Designing a nanobody against Arabidopsis FAD synthetase 1

The target is chloroplastic FAD synthetase 1 (RIBF1) from Arabidopsis thaliana: AEGLSPVAGGIVALGKFDALHIGHRELAIQAARIGTPYLLSFVGLAEVLGWKPRAPIVAKCDRKRVLSSWASYCGNIAPVEFEIEFASVRHLNPQQFVEKLSRELRVCGVVAGENYRFGYRASGDASELVRLCKDFGISAYIINSVMDKNQVSVNTEEEDSKSKERGQVSSTRVRHALAAGDVRYVTELLGRPHRVISRTRTQDLTSKRGRISLQTSSLLNLPPGNGVYKACSLIVGDKHPISCKVIVDTSNLYIETEEERFHNSDESQEFQLLGIEFG

The starting nanobody, numbered sequentially along its chain, is: ELQLVESGGGLVQAGGSLTVSCAASGFTFSDYAMGWSRQAPGKERELVAAITYGGSTYYADTVKGRFTISRDNAKNTLYLQMNSLKPEDTAMYYCAAGPSYWGFDLSDDFDYWGQGTQVTVSG

In silico complex, binder last:
């Protein structure tokens, strides 16, 4: 007999949570209003489908920090991720998947976006999710899409057409904004500055004339496009962020401290995680 | 190797119609959602339509009622029929493929993109 699942009794948000953008955050917020919030994700899709993996928008090691930051929106309960191997569910039809949620995972409820699709060949939609959940005794809540209408000005006399021109918040939009180097817009879409994580040898953190040079192959998640980014922060271990300029090119990422206060912090570890926040 | 090749773009008068198509190869077509996005100069890329293998669809509000997405699963081909075209529809139109099926909002993310086909609406 299986023990209880980690999500038993919880409210699971359903989606592909690559970006953890404000639309994903809204799903977690709504789950938290109902009960204990979880994000239910699938892993191993690229392997099953034979696709080349893409660099993630959020580094796996950084996801807990991001989710912890949502606690203030979620009634002081940070949502927790639960991952399901995609291969284990790939061929389930919509009813079989909802049955798994009810009988195997023992969730109390689900939250999903209005365009959610699930089950083999995406044969289930949000309406079917609601209907099937009712049949299996699970609460189901469908959440409207979050629109990209977060304006700098609070002047409400501005035309609604300008808000609507930006469209729906999406992981695709985050990726395109990153590729264009528009880190301010990425901040709006994510609800936080974009943080890039590098796993770097400690000896490579030695500043040479106030510059650290990293290869893009050391990055654990997607950097912004080639360009110069003047308002960045460098995070080394538990230290206060250091103001810096970052230059991104195809093969390298260069970090320059504006105030020349960067000092090589040679900890005893062979490798360190380096955080670079853009914006 | 997954490939997406768009065709059918061109110049059309306002109020007219045009169909663009996308030939897909290098993957099991039935495992994927397909979509069309567009990008006009100086604008953000916009998902205009998406479709699952089984025919479930999404349309952006800006094109609803005027555009129809369809797929021919036997030919591994995706179509976008565009009617009542407006100058604002002028854009590069990109074919997209993503995991159609498990655990995502159909409008949220696509993994692969074609090179695009230009649609220009005059008048």
């Amino acid at each position: 007999a299986e023990g209880l699942s980690p999500v038993a009794g919880g409210i699971v948000a359903l989606g592909k949570f690559d970006a953890l953008h404000i639309g994903h955050r809204e799903l977690a917020i709504q789950a938290a209003r109902i009960g204990t919030p979880y994000l239910l994700s699938f892993v191993g899709l690229a392997e099953v489908l034979g696709w080349k993996p893409r660099a993630p928008i959020v580094a796996k090691c950084d996801r807990k920090r991001v989710l912890s930051s949502w606690a203030s929106y979620c009634g002081n309960i940070a949502p927790v991720e639960f991952e399901i191997e995609f291969a284990s569910v790939r061929h389930l039809n919509p009813q079989q998947f909802v049955e798994k949620l009810s009988r195997e995972l023992r969730v109390c409820g689900v939250v999903a976006g209005e365009n959610y699709r699930f089950g083999y060949r995406a044969s289930g939609d949000a309406s079917e999710l609601v209907r099937l959940c009712k049949d299996f005794g699970i609460s189901a809540y469908i959440i409207n899409s979050v629109m990209d209408k977060n304006q700098v000005s609070v002047n409400t006399e501005e035309e609604d057409s300008k808000s609507k021109e930006r469209g729906q918040v999406s992981s695709t939009r985050v990726r395109h904004a990153l590729a264009a180097g528009d880190v301010r817009y990425v901040t709006e879409l994510l609800g936080r500055p974009h943080r890039v994580i590098s796993r770097t040898r400690t000896q490579d953190l030695t500043s040479k004339r106030g510059r650290i040079s990293l290869q893009t192959s050391s990055l654990l998640n997607l950097p912004p496009g080639n360009g110069v980014y003047k308002a960045c922060s460098l995070i080394v271990g538990d230290k206060h962020p250091i103001s810096c300029k970052v230059i991104v090119d195809t093969s390298n990422l260069y970090i320059e401290t504006e105030e020349e206060r960067f000092h090589n912090s040679d900890e005893s570890q062979e490798f360190q995680l380096l955080g670079i926040e853009f914006g | 190797e997954l490939q997406l090749v768009e065709s059918g773009g061109g110049l059309v008068q306002a109020g007219g119609s045009l169909t663009v198509s996308c030939a897909a190869s290098g993957f099991t077509f039935s495992d994927y959602a397909m979509g069309w996005s567009r990008q006009a100069p100086g604008k953000e890329r916009e998902l205009v339509a998406a479709i699952t293998y089984g025919g479930s669809t999404y349309y952006a509000d800006t094109v609803k009622g005027r555009f129809t997405i369809s797929r021919d699963n036997a030919k591994n081909t995706l179509y976008l029929q565009m009617n009542s075209l407006k100058p604002e529809d002028t854009a590069m139109y990109y074919c997209a493929a993503g995991p159609s099926y498990w655990g995502f909002d159909l409008s949220d993310d696509f993994d692969y993109w074609g090179q695009g086909t230009q649609v220009t609406v005059s008048g």

All structures and binding outcomes here are computed predictions, and none is an assay result.

What happens with Y53->S/G98->K/S100->T? Binder Y53, in CDR2, rests against target R121. In CDR3, G98 grazes target W51, and S100 grazes target R121 and A122. This step is predicted to impair binding, so the starting design remains the incumbent, the best so far. S53 hydrogen-bonds to the target R121 backbone and T100 leans on that residue, but K98 finds no steady partner and binder Y32 loses target W51. A long, charged lysine in place of glycine may disturb the loop, though the swaps cannot be separated here.

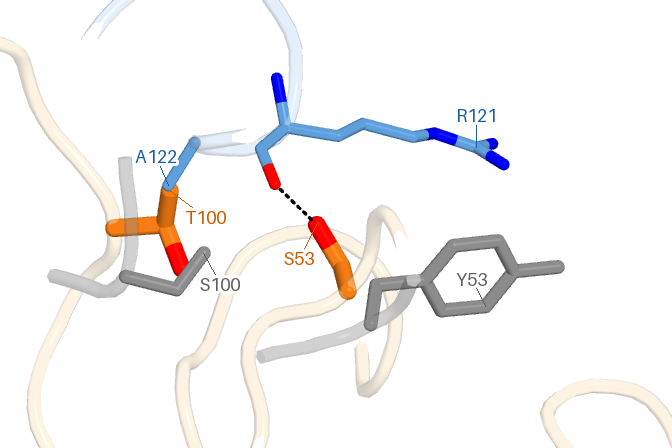
Binder S100->T and Y53->S near target R121 and A122, with old side chains gray, new ones orange and target residues blue. Throughout, dashed lines are the polar contacts of just the one model drawn; the text goes by what most predictions agree on, which may be fewer bonds.

How does D108->E fare? This CDR3 aspartate hydrogen-bonds to target H21, H24, S171 and T172. Predicted binding is about the same, and the incumbent stays. Glutamate keeps all four partners and also lies against target S170, suggesting that the site has room for an acid one carbon longer.

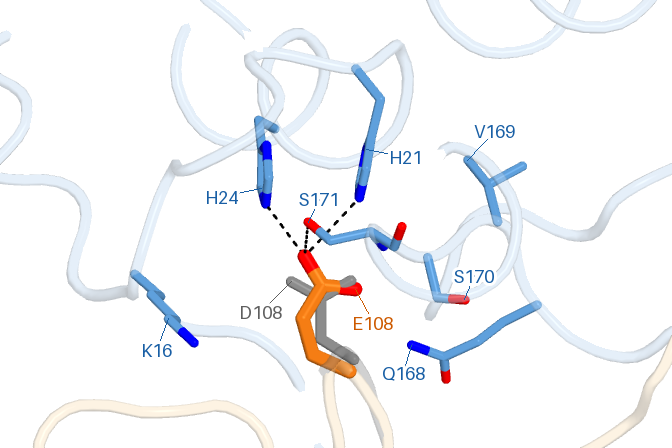
Binder D108->E among target H21, H24, S170 and S171.

What does D31->Y do in CDR1? The aspartate forms a salt bridge with target R90. The swap is predicted to improve binding and gives a new incumbent. Y31 settles against target L49 and W51, and its backbone hydrogen-bonds to W51. Covering this hydrophobic patch with a ring probably outweighs both the salt bridge and the contacts that binder W102 loses with target R90.

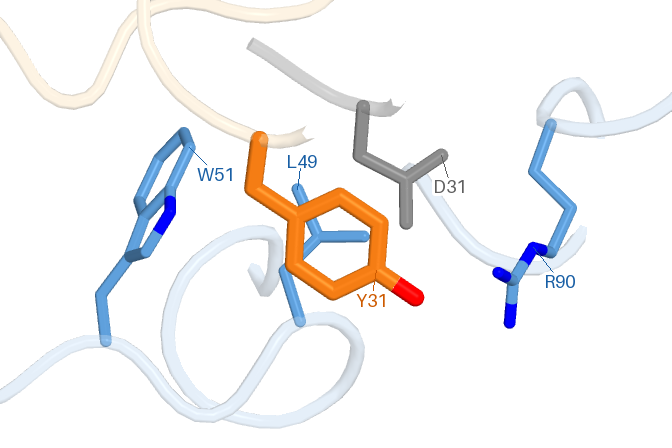
Binder D31->Y beside target L49, W51 and R90.

What comes of S30->E/D108->E? Binder S30, in CDR1, has no lasting contact, while D108 bonds to target H21, S171 and T172. The pair leaves predicted binding essentially unchanged and is not kept. E30 forms a salt bridge with target R121, while E108 loses its backbone bonds to target T172 and sits near the like charge of target D18. Gains and losses may cancel.

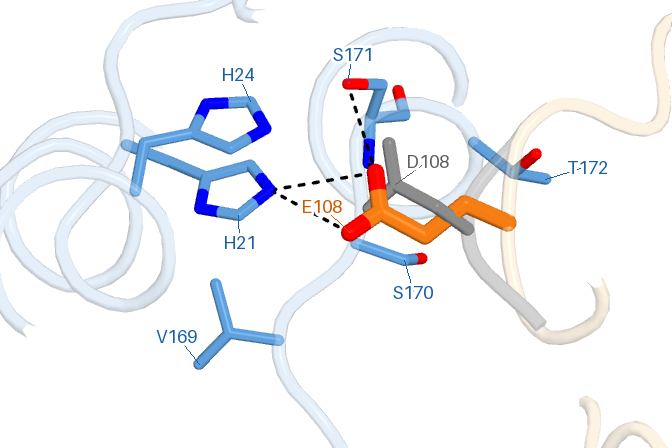
Binder D108->E with target H21, S171 and T172.

Where does A33->T/Y53->S/G98->K lead? These residues, one in each CDR, make no steady target contact in the incumbent. The prediction is that the step probably impairs binding, and it is set aside. The S53 backbone bonds to target R121, but T33 and K98 have no regular partners. Binder Y31 and Y32 both come away from target W51. Lysine at 98 again accompanies a loss at this patch, which makes it a suspect without isolating it.

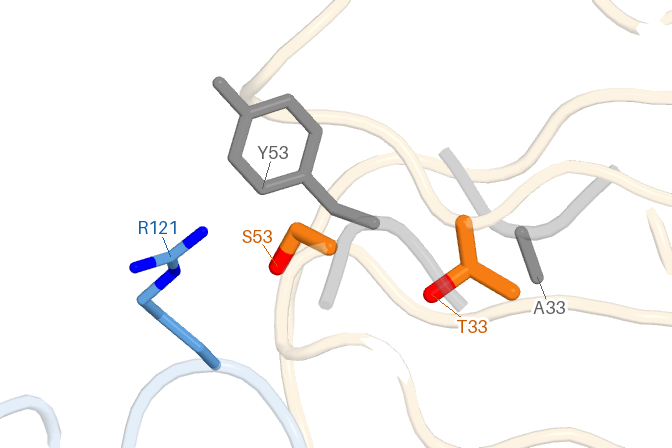
Binder Y53->S and A33->T, shown with target R121.

What is the effect of T52->D/S100->L? Binder T52, in CDR2, sits against target A122, and S100 brushes target K16 and W51. Together the swaps are predicted to impair binding severely, and both are dropped. The complex cannot be modelled with confidence, so there are no contacts to explain the result. Burying a charge at 52 or crowding the loop at 100 could each be responsible.

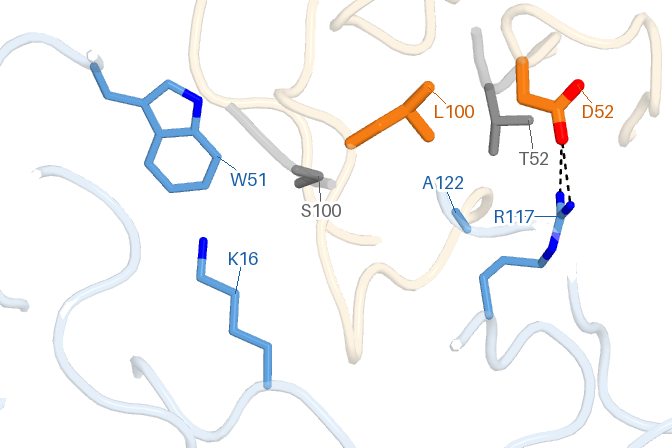
Binder T52->D and S100->L with target K16, W51, R117 and A122.

How does the design respond to S30->D/F110->Y? Binder S30 has no steady partner, and F110, in CDR3, bonds through its backbone to target T172. This step is predicted to improve binding slightly, and both swaps enter the incumbent. D30 still lacks a partner, Y110 keeps the same backbone bond, and binder W102 regains contact with target R90. The swapped residues' own contacts do not explain the gain, and neither can take sole credit.

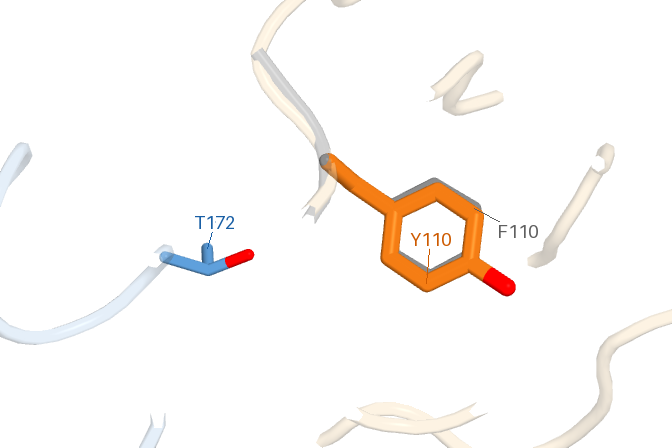
Binder F110->Y next to target T172.

What about Y53->S alone? The tyrosine lies against target R121. Predicted binding holds level, so the incumbent stands. S53 makes backbone-mediated hydrogen bonds with target R121, and binder D30 gains a salt bridge to that arginine, but the Y31 packing against target W51 is lost. Serine's neutrality here hints that its companion swaps caused the earlier setbacks.

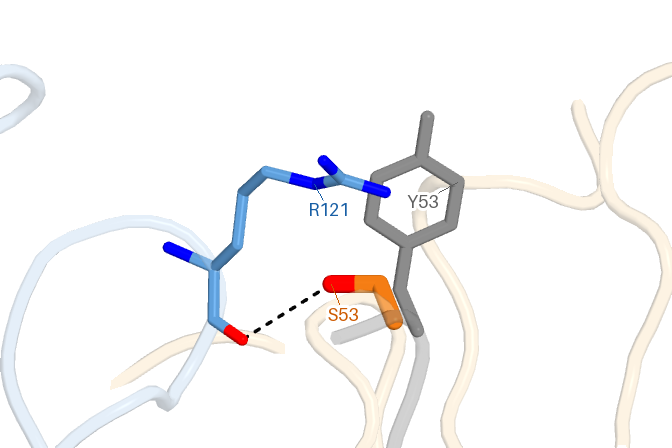
Binder Y53->S beside target R121.

What does the combination Y53->S/D108->E bring? Binder Y53 touches target R121, and D108 bonds to target H21, S171 and T172. There is little change in predicted binding, and neither swap is carried forward. S53 again bonds to target R121, while E108 gives up target T172 and approaches target D18. Each swap appears to trade contacts without a net benefit.

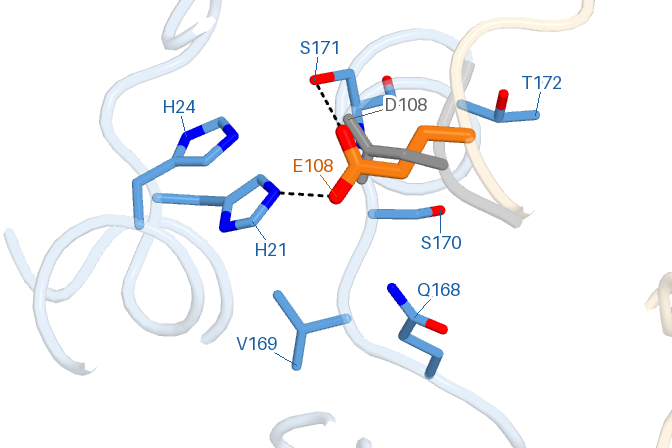
Binder D108->E amid target H21, S170, S171 and T172.

How does D108->E behave by itself in this incumbent? The aspartate rests on target S170 and S171 and bonds to target H21, S171 and T172. Binding is again predicted to be much the same, so D108 stays. Glutamate reaches target H24 but loses the backbone bonds to target S171 and T172, apparently an even exchange.

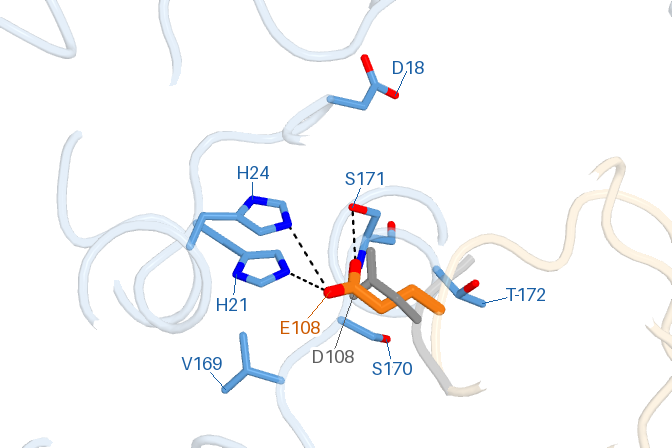
Binder D108->E with target D18, H21, H24, S171 and T172.

What follows from D111->Q? This CDR3 aspartate makes a salt bridge with target R54. The swap is predicted to be roughly neutral for binding and is not adopted. Glutamine still lies against target R54 without the salt bridge. The charge seems dispensable, perhaps because solvent weakens this ion pair.

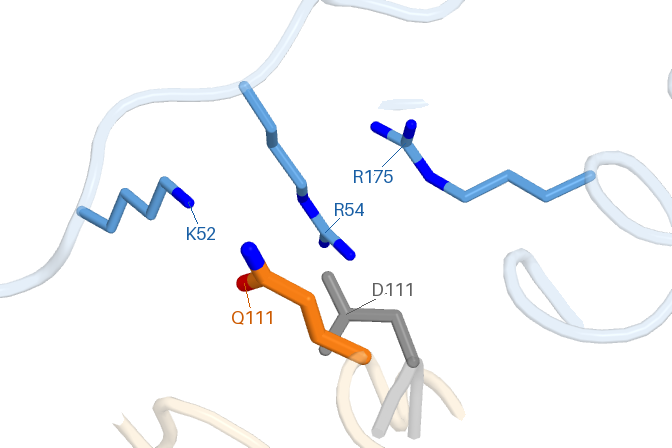
Binder D111->Q near target K52, R54 and R175.

What does Y53->T change? The incumbent's tyrosine leans on target R121. Threonine is predicted to improve binding a little and is kept. The backbones of binder T53 and G54 now bond to target R121, and binder T52 meets target R117. Serine also bonds to that R121 without a gain, so hydrogen bonding alone is not the explanation. Threonine's branched side chain may help shape the loop.

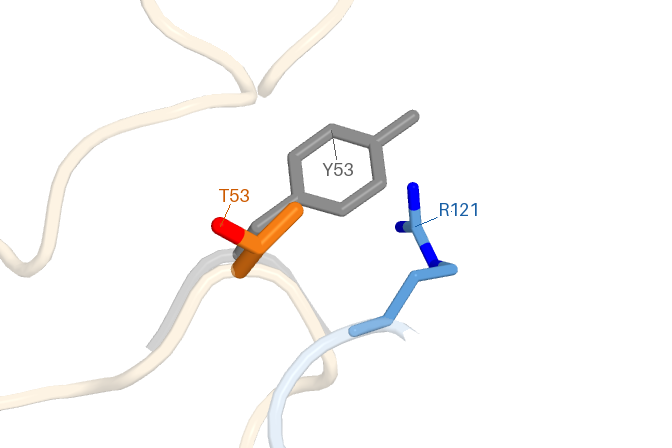
Binder Y53->T alongside target R121.

How does Y101->I/W102->E turn out in CDR3? Binder Y101 touches target L49, W51, F86 and R121, while W102 nestles among target F42, F86, V89, F97, F118 and G119. The step is predicted to impair binding greatly, leaving the incumbent in place. I101 reaches only target L45 and F86, and E102 occupies much the same pocket as the tryptophan. Burying a carboxylate among phenylalanines is probably costly, though losing the ring at 101 may contribute too.

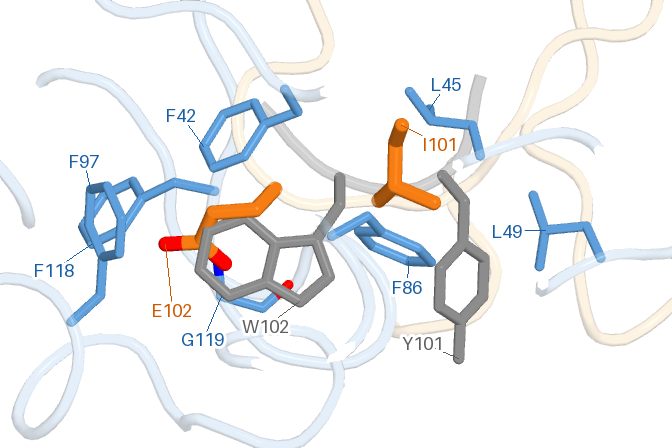
Binder W102->E and Y101->I with target F42, L49, F86, F97 and F118.

What results from S100->L/D109->E? In CDR3, S100 hydrogen-bonds to target K16, and D109 forms salt bridges with target K16, R54 and R175. Predicted binding is sharply impaired, and the swaps are discarded. E109 keeps all three bridges, whereas L100 loses the K16 bond and lies against target R121 and A122. Binder Y31 also slips off target L49. Both steps containing leucine at 100 fare very poorly, which suggests that bulk there is unwelcome, although it is never tested alone.

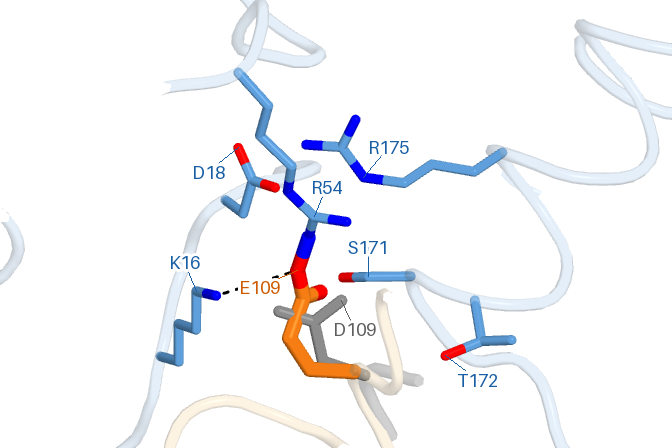
Binder D109->E among target K16, D18, R54 and R175.

The best design overall carries S30->D/D31->Y/Y53->T/F110->Y. Its interface is modelled with confidence, and it is predicted to bind far better than the start: ELQLVESGGGLVQAGGSLTVSCAASGFTFDYYAMGWSRQAPGKERELVAAITTGGSTYYADTVKGRFTISRDNAKNTLYLQMNSLKPEDTAMYYCAAGPSYWGFDLSDDYDYWGQGTQVTVSG

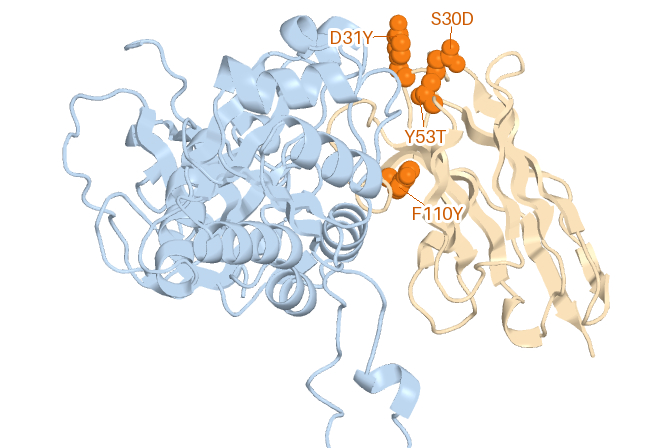
The whole final complex, with the target pale blue, the binder pale orange and side chains that differ from the start as orange spheres.

The predictions favor a binder whose CDR3 carries most of the interface. Aromatic Y101 and W102 cover the hydrophobic surface and pocket around target F86, while the backbone of binder G103, F104 and L106 pairs with target R117 and N115. An acid of either length at binder 108 suits target H21 and S171, and binder D109 faces the positive cluster of target K16, R54 and R175. The charge at binder 111 appears optional.

Outside CDR3, the predictions favor tyrosine at 31 against the target's L49 and W51 patch and, more modestly, threonine at 53 beside target R121. Binder D30 and Y110 offer a small predicted benefit as a pair. The changes to avoid, each inferred from combined swaps, are lysine at 98, a larger side chain at 100, an acid at 52, and replacing the rings at 101 and 102, especially by putting a charge into the hydrophobic pocket.